# Replacements in a minibinder against TsaE

TsaE is a bacterial protein involved in making threonylcarbamoyladenosine, a tRNA modification. The site considered here spans helices and loops where hydrophobic side chains lie among acidic ones.

Target sequence: MSKLVIRDEKQTRKFGLKLADKLKSGNIVALIGDLGTGKTALTKYIAEGLDVKETITSPTFTIVQEYQDGRLPLYHFDVYRIKDVEEMFEIGYEEYFFGNGVCIVEWADLISEIIPEDAIVIHLSYGEREGERIYDIKGLEAGL

Starting binder, 74 residues: MSPAELRKSRIKRLIRLKNKNIERLRRSPRLRRFARQAFLIAKALIDSGVVRSDEEAKELMERFAREFEELAAQ

This is the structural model for those sequences.
């Protein structure tokens, strides 16, 4: 487990690219943090590191968006609007979480019951200075 | 038990099965399809009123778990 101070968008990008280099088929990255802490920005940089060329946007209506044009399939989840974990079962989440790609799950604490134990978990919070973020990271050194 | 409680009970049992079998699920599209079908069948039986009690739901999920183990052994 480690804690990082991310001072600006350039450092967000550096971290995202570095994380992407460590990701393998089957990995799940669970992002937890309040609105505006940069979950989607980090997702964009991880996707960049996976060579995804499509524009990353949060899947407001469909809960999941697939990106197939990088070096690994990328499954981007936004579960902010989920009311019941059963909705995840209804979309067939297991083909993504246990499939042959990388999942990035925004608001993952809302579906913590189904997040596998070996997921990489990143808690994003605001730092003390403007533009600063704190990343509290678990699961990265053990599994990657 | 209410339909909502039965749905919740079913979901908890499916989560436990998946959490005990993460690596098997990653290696086997067949097991993933089976787990998906188990969810859909249980949902249909509860929604239609065929499964109405926690005991019936437990029995159904135990049958799914046994079939899961048989498929995993193939």
């Amino acid at each position: 487990m480690s804690k990082l101070v991310i001072r600006d968008e350039k450092q967000t990008r550096k971290f995202g690219l570095k994380l992407a280099d460590k990701l393998k088929s089957g990995n799940i990255v669970a992002l937890i943090g309040d609105l505006g802490t940069g979950k989607t920005a980090l997702t964009k940089y991880i996707a960049e590191g996976l060579d995804v060329k499509e524009t990353i946007t949060s899947p407001t209506f469909t809960i999941v968006q697939e990106y197939q044009d990088g070096r690994l399939p990328l499954y981007h989840f936004d579960v902010y609007r989920i009311k019941d974990v059963e909705e995840m079962f209804e979309i067939g989440y297991e083909e993504y979480f246990f499939g042959n790609g990388v999942c990035i799950v925004e608001w993952a604490d809302l579906i913590s019951e189904i997040i596998p134990e070996d997921a990489i978990v990143i808690h994003l919070s605001y730092g003390e200075r403007e533009g600063e973020r704190i990343y509290d990271i678990k699961g990265l050194e053990a599994g990657l | 038990m209410s339909p909502a409680e039965l749905r919740k009970s079913r979901i908890k049992r499916l989560i436990r099965l998946k959490n005990k079998n993460i690596e098997r699920l990653r290696r086997s599209p067949r097991l993933r399809r089976f787990a998906r079908q188990a969810f859909l069948i249980a949902k249909a039986l509860i929604d239609s009123g065929v499964v109405r009690s926690d005991e019936e739901a437990k029995e159904l999920m135990e049958r799914f778990a046994r079939e899961f183990e048989e498929l995993a052994a193939q």

Helices 1 and 2 of the binder faced the site, around target F89 and F98. All structures and binding effects described here were computed, not measured. Each step was compared with the parent sequence, meaning the best design up to that point.

## Step 1: L14I + R26S

The L14I + R26S change seemed to hurt predicted binding. In helix 1, L14 had rested on target F89, while R26 had lain against target F98 and formed a salt bridge with D118. The variant could not be placed reliably. Serine's lack of reach and charge, or isoleucine's different branching, may have been responsible.

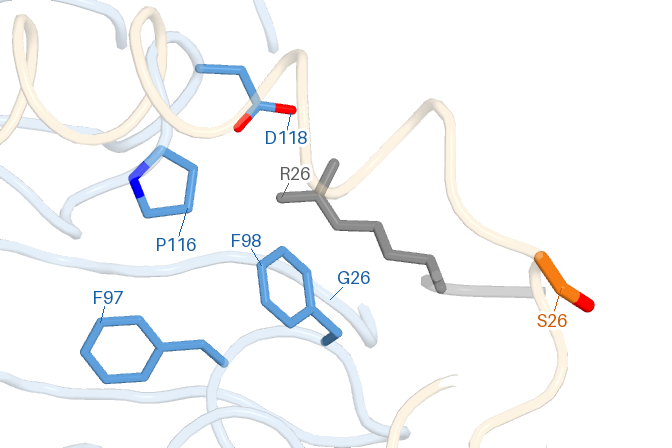
R26S near target F98 and D118, with the variant laid onto the earlier pose (old side chain gray, new orange, target residues blue). In every panel, a dashed line is a polar contact in that particular model; the text follows the consensus of the predictions, so the two can differ.

## Step 2: R33Y

As I read the prediction, R33Y was a non-event for binding. Arginine and tyrosine both only grazed target E95 from helix 2, so the charge probably mattered little. The parent sequence stayed.

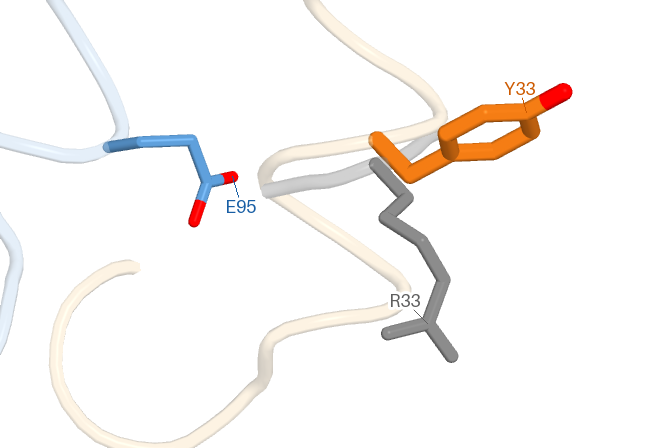
R33Y beside target E95.

## Step 3: K12R + N19H

Built into the parent sequence, K12R + N19H loosened predicted binding. In helix 1, K12 had no lasting target contact and N19 had only brushed target E113 and E117. Those contacts did not explain why the variant lacked a dependable pose.

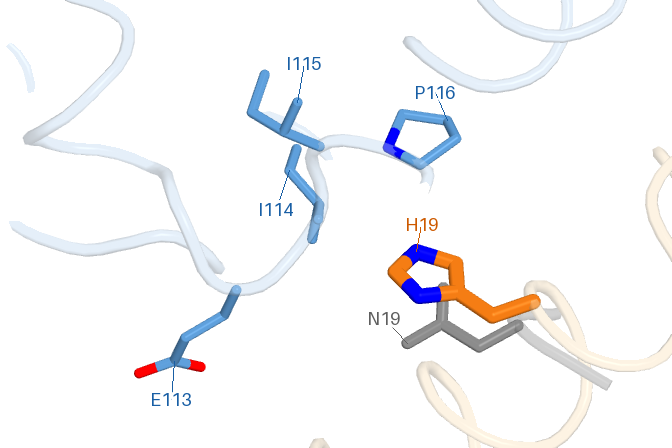
N19H near target E113, I114 and P116.

## Step 4: R10Y + I15E + K18L + R32H

With R10Y + I15E + K18L + R32H, the modelled complex seemed more loosely bound. Binder R10, K18 and R32 had formed salt bridges with target E86, E94 and E95, respectively, and I15 had packed against target F89, E113 and I114. No convincing pose emerged. Removing positive charge while putting glutamate on a hydrophobic patch plausibly suited this acidic site poorly.

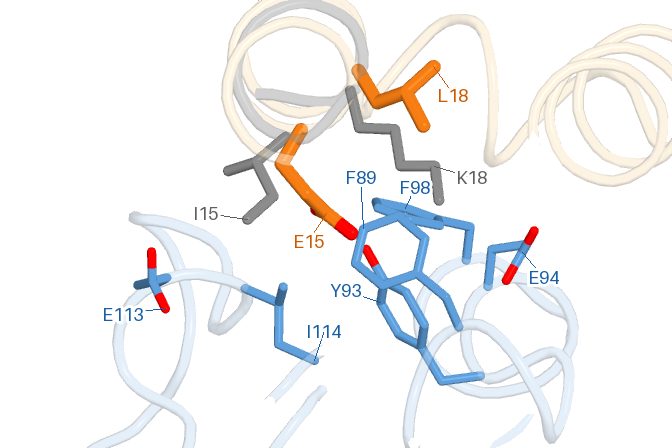
I15E and K18L near target F89, E94, F98 and I114, with the variant laid onto the earlier pose.

## Step 5: L25R + A35K + R36E + F39K

The L25R + A35K + R36E + F39K change appeared to weaken predicted binding, leaving the pose uncertain. Binder L25 had covered target F98, and F39 had lain across target E86, F89 and E90. Binder R36 had hydrogen-bonded to the backbone of F89 and E90, while A35 had hardly reached target E94. Charges at hydrophobic contacts were a likely cost, as was a glutamate facing backbone carbonyls.

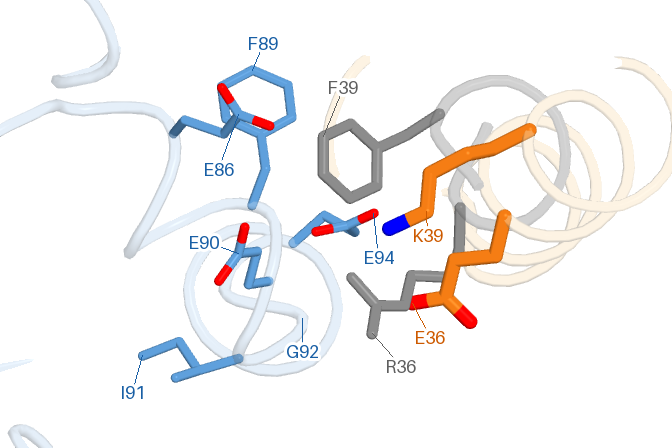
F39K and R36E near target E86, F89 and E90, with the variant laid onto the earlier pose.

## Step 6: K18M + N19H + R36H + E59R

By my reading, K18M + N19H + R36H + E59R was a large gain for predicted binding. Binder M18 gave up lysine's salt bridge with target E94 and packed against both F89 and F98, as suits a flexible, nonpolar side chain. Binder H19 now leaned on target I114 and hydrogen-bonded to its backbone.

Binder H36 kept the hydrogen bond to the target F89 backbone, let go of E90 and G92, and gained packing and hydrogen bonding with E94. Position 59, in helix 3, stayed clear of the target. No replacement could be credited alone, and N19H had also been part of the loss in step 3. This variant became the parent sequence.

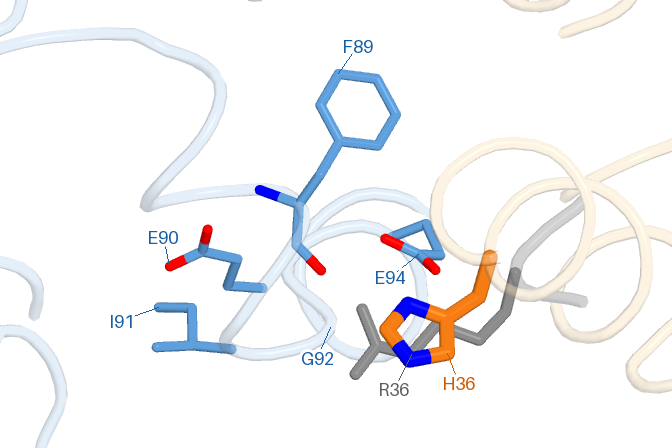
R36H near target F89, E90, G92 and E94.

## Step 7: M18A + H19N + H36R + F39R

Introduced into the parent sequence, M18A + H19N + H36R + F39R greatly loosened predicted binding, and no trustworthy pose remained. Both binder histidines, which had bonded to the target backbone, were gone. So were the large nonpolar side chains of M18 and F39, which may have left target F89 poorly covered.

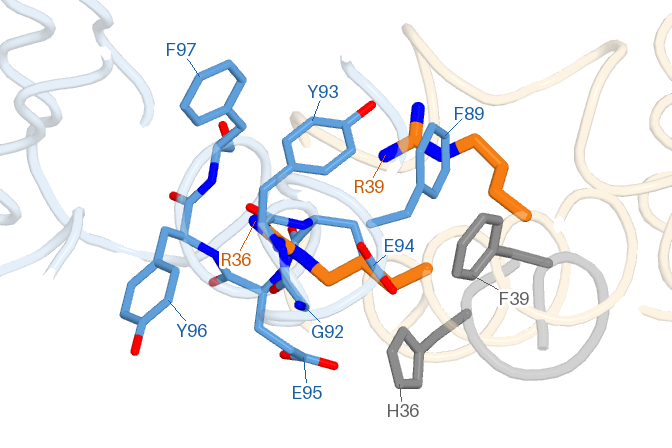
H36R and F39R near target F89 and E94, with the variant laid onto the earlier pose.

## Step 8: R32Y

With R32Y, the predicted complex seemed far more loosely bound and had no reliable pose. From helix 2, R32 had packed against target E95 and F98, formed a salt bridge with E95 and hydrogen-bonded to the F98 backbone. Tyrosine offers bulk but no positive charge, and presumably could not fill all these roles.

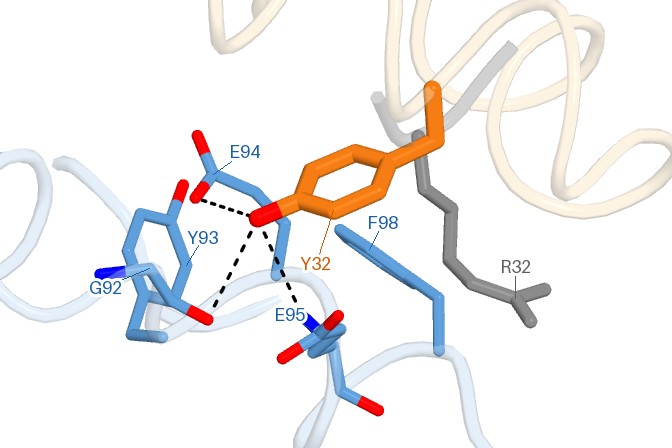
R32Y near target E95 and F98.

## Step 9: M18A + H19N + I22P + L45K

The M18A + H19N + I22P + L45K change seemed to hurt predicted binding badly, leaving the placement unresolved. Besides replacing M18 and H19, it removed binder I22 from target F98 and P116, and proline could have distorted helix 1. Binder L45 had made no persistent target contact.

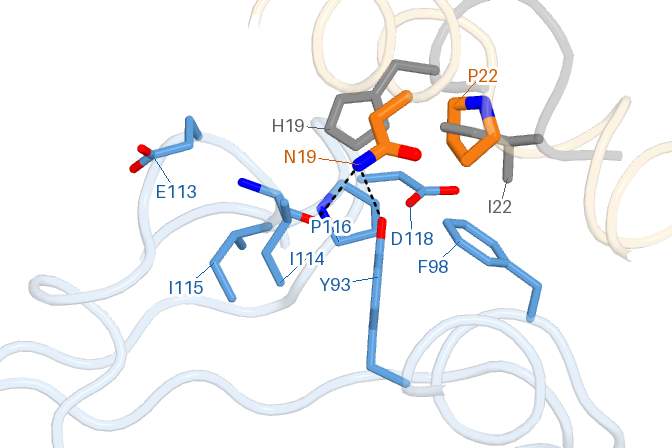
H19N and I22P near target F98, I114 and P116.

## Step 10: I15A + I22A + F39Y + E62D

To my eye, I15A + I22A + F39Y + E62D was a loss for predicted binding. Binder A15 lost target F89 and only skimmed E113 and I114, while A22 kept target F98 but lost P116. Binder Y39 retained its packing and added hydrogen bonds to target E86 and E90. Position 62 stayed off the interface.

Elsewhere, binder I11 reached target V85 and M18 reached Y93 and E94, but binder R26 lost its salt bridge and H36 its backbone bond with E94. The new contacts apparently did not make up for the losses.

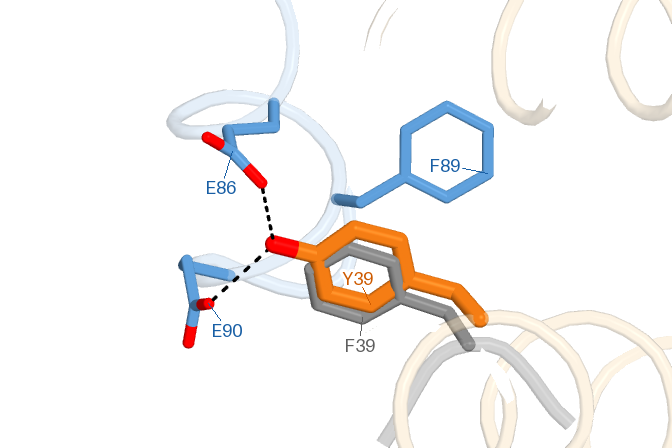
F39Y near target E86, F89 and E90.

## Step 11: R7M

Placed in the parent sequence, R7M roughly preserved predicted binding. In helix 1, R7 had both packed and formed a salt bridge with target E86. Methionine kept only the packing, suggesting that the charge pair was dispensable. R7 was retained.

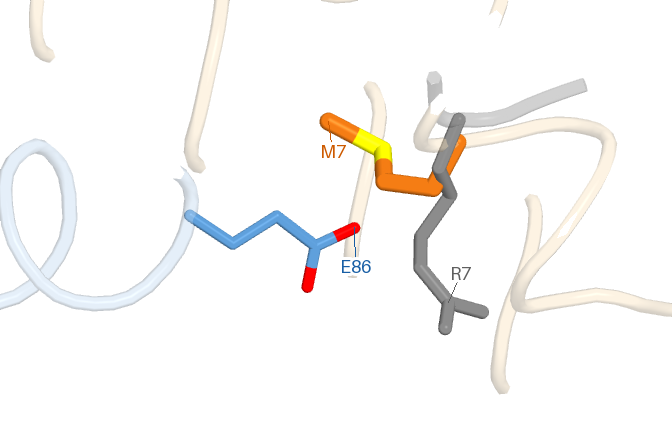
R7M beside target E86.

## Step 12: H19Y

With H19Y, the computed complex seemed much more loosely bound, with no dependable pose. Binder H19 had fitted against target I114 and bonded to its backbone. Tyrosine is longer and carries its hydrogen-bond donor farther out, so it probably could not match that geometry.

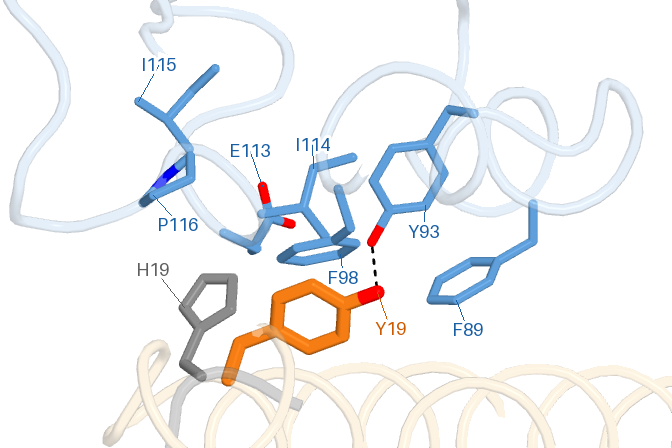
H19Y near target E113, I114 and P116.

## Step 13: H36R + A38V

The H36R + A38V change seemed to do little to predicted binding. Binder R36 bonded to the backbone of target F89 and E90 and packed against E94, though without histidine's hydrogen bonds there. Position 38 stayed off the target, and binder M18 lost contact with F98. Either donor appeared workable at position 36, and the parent sequence stood.

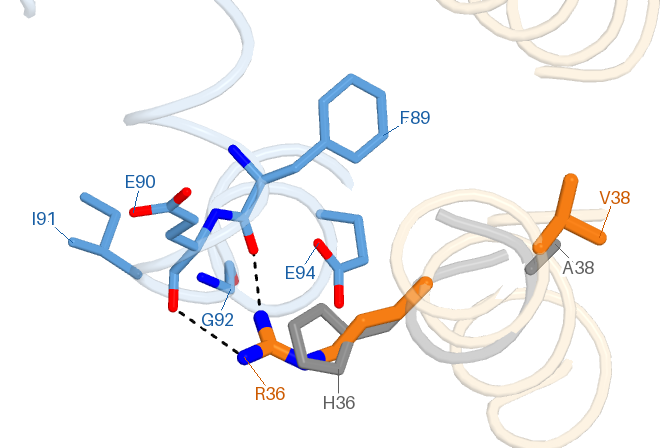
H36R and A38V with target F89, E90 and E94.

## Step 14: R26A + R32L

In my view, R26A + R32L was a large loss for predicted binding, and the pose was left in doubt. Both binder arginines had packed against target F98, with R26 pairing with D118 and R32 with E95. Neither replacement can form a salt bridge, and step 8 suggested that losing R32 alone could have sufficed.

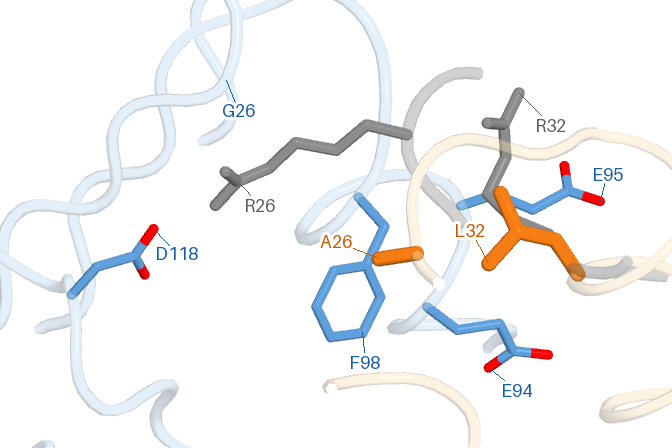
R32L and R26A near target E95, F98 and D118.

## Step 15: R27E + A38V

Engineered into the parent sequence, R27E + A38V tightened predicted binding. Neither binder position held a steady target contact before or after, and binder R7 lost its packing on target E86, so the contacts did not explain the gain. Both replacements were carried forward.

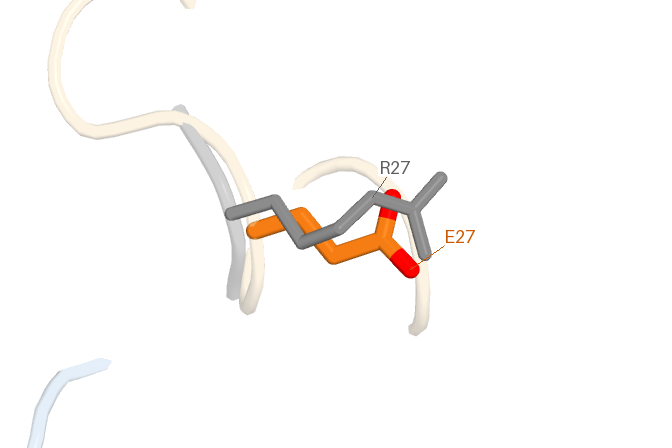
R27E, with no target residue close enough to be drawn.

## Step 16: R10F

With R10F, the modelled complex seemed more tightly bound. Binder R10 had formed a salt bridge with target E86, whereas F10 made no stable target contact. However, binder R7 regained its packing on E86 and M18 reached target Y93, so the benefit may have been indirect. This variant became the parent sequence.

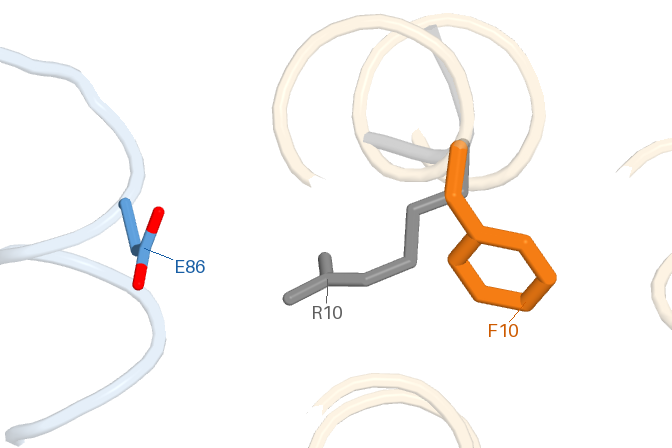
R10F near target E86.

## Step 17: I22M

The I22M change appeared to leave predicted binding about the same. Like isoleucine, methionine packed against target F98 and P116, suggesting that either hydrophobic shape served. I22 was kept.

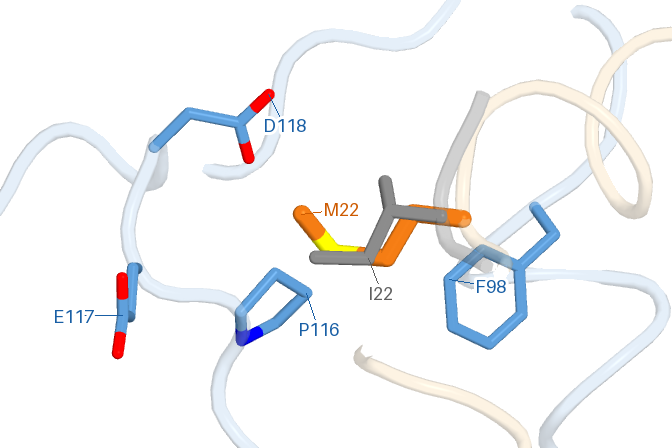
I22M near target F98 and P116.

## The final design and what TsaE wants

The best design came from step 16 and carried R10F + K18M + N19H + R27E + R36H + A38V + E59R. It was predicted to bind far better than the start, with a confidently modelled interface.

Final sequence: MSPAELRKSFIKRLIRLMHKNIERLRESPRLRRFAHQVFLIAKALIDSGVVRSDEEAKRLMERFAREFEELAAQ

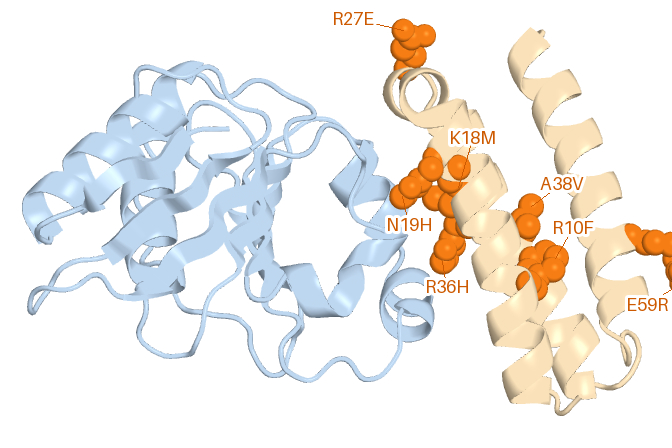
The whole final complex, with the target pale blue, the binder pale orange and side chains that differ from the start as orange spheres.

The predictions favored hydrophobic cover for target F89 and F98. Binder I11, L14, I15 and F39 covered F89, I22 and L25 covered F98, and M18 spanned both. Variants that put alanine or a charge into this group fared worse, although always alongside other replacements.

Around that core, the clearest preferences were for arginine at binder position 32, pairing with target E95, and compact histidine at 19, bonding to the target I114 backbone. Tyrosine alone at either position caused a large predicted loss. Position 36 accepted histidine or arginine as a donor to the target F89 backbone, and R26, paired with target D118, appeared worth keeping on less direct evidence.

Salt bridges to target E86 seemed less valuable, since binder position 7 tolerated methionine and position 10 did better with phenylalanine. The predictions argued mainly against thinning the hydrophobic core, adding charge to it, or replacing R32 or H19.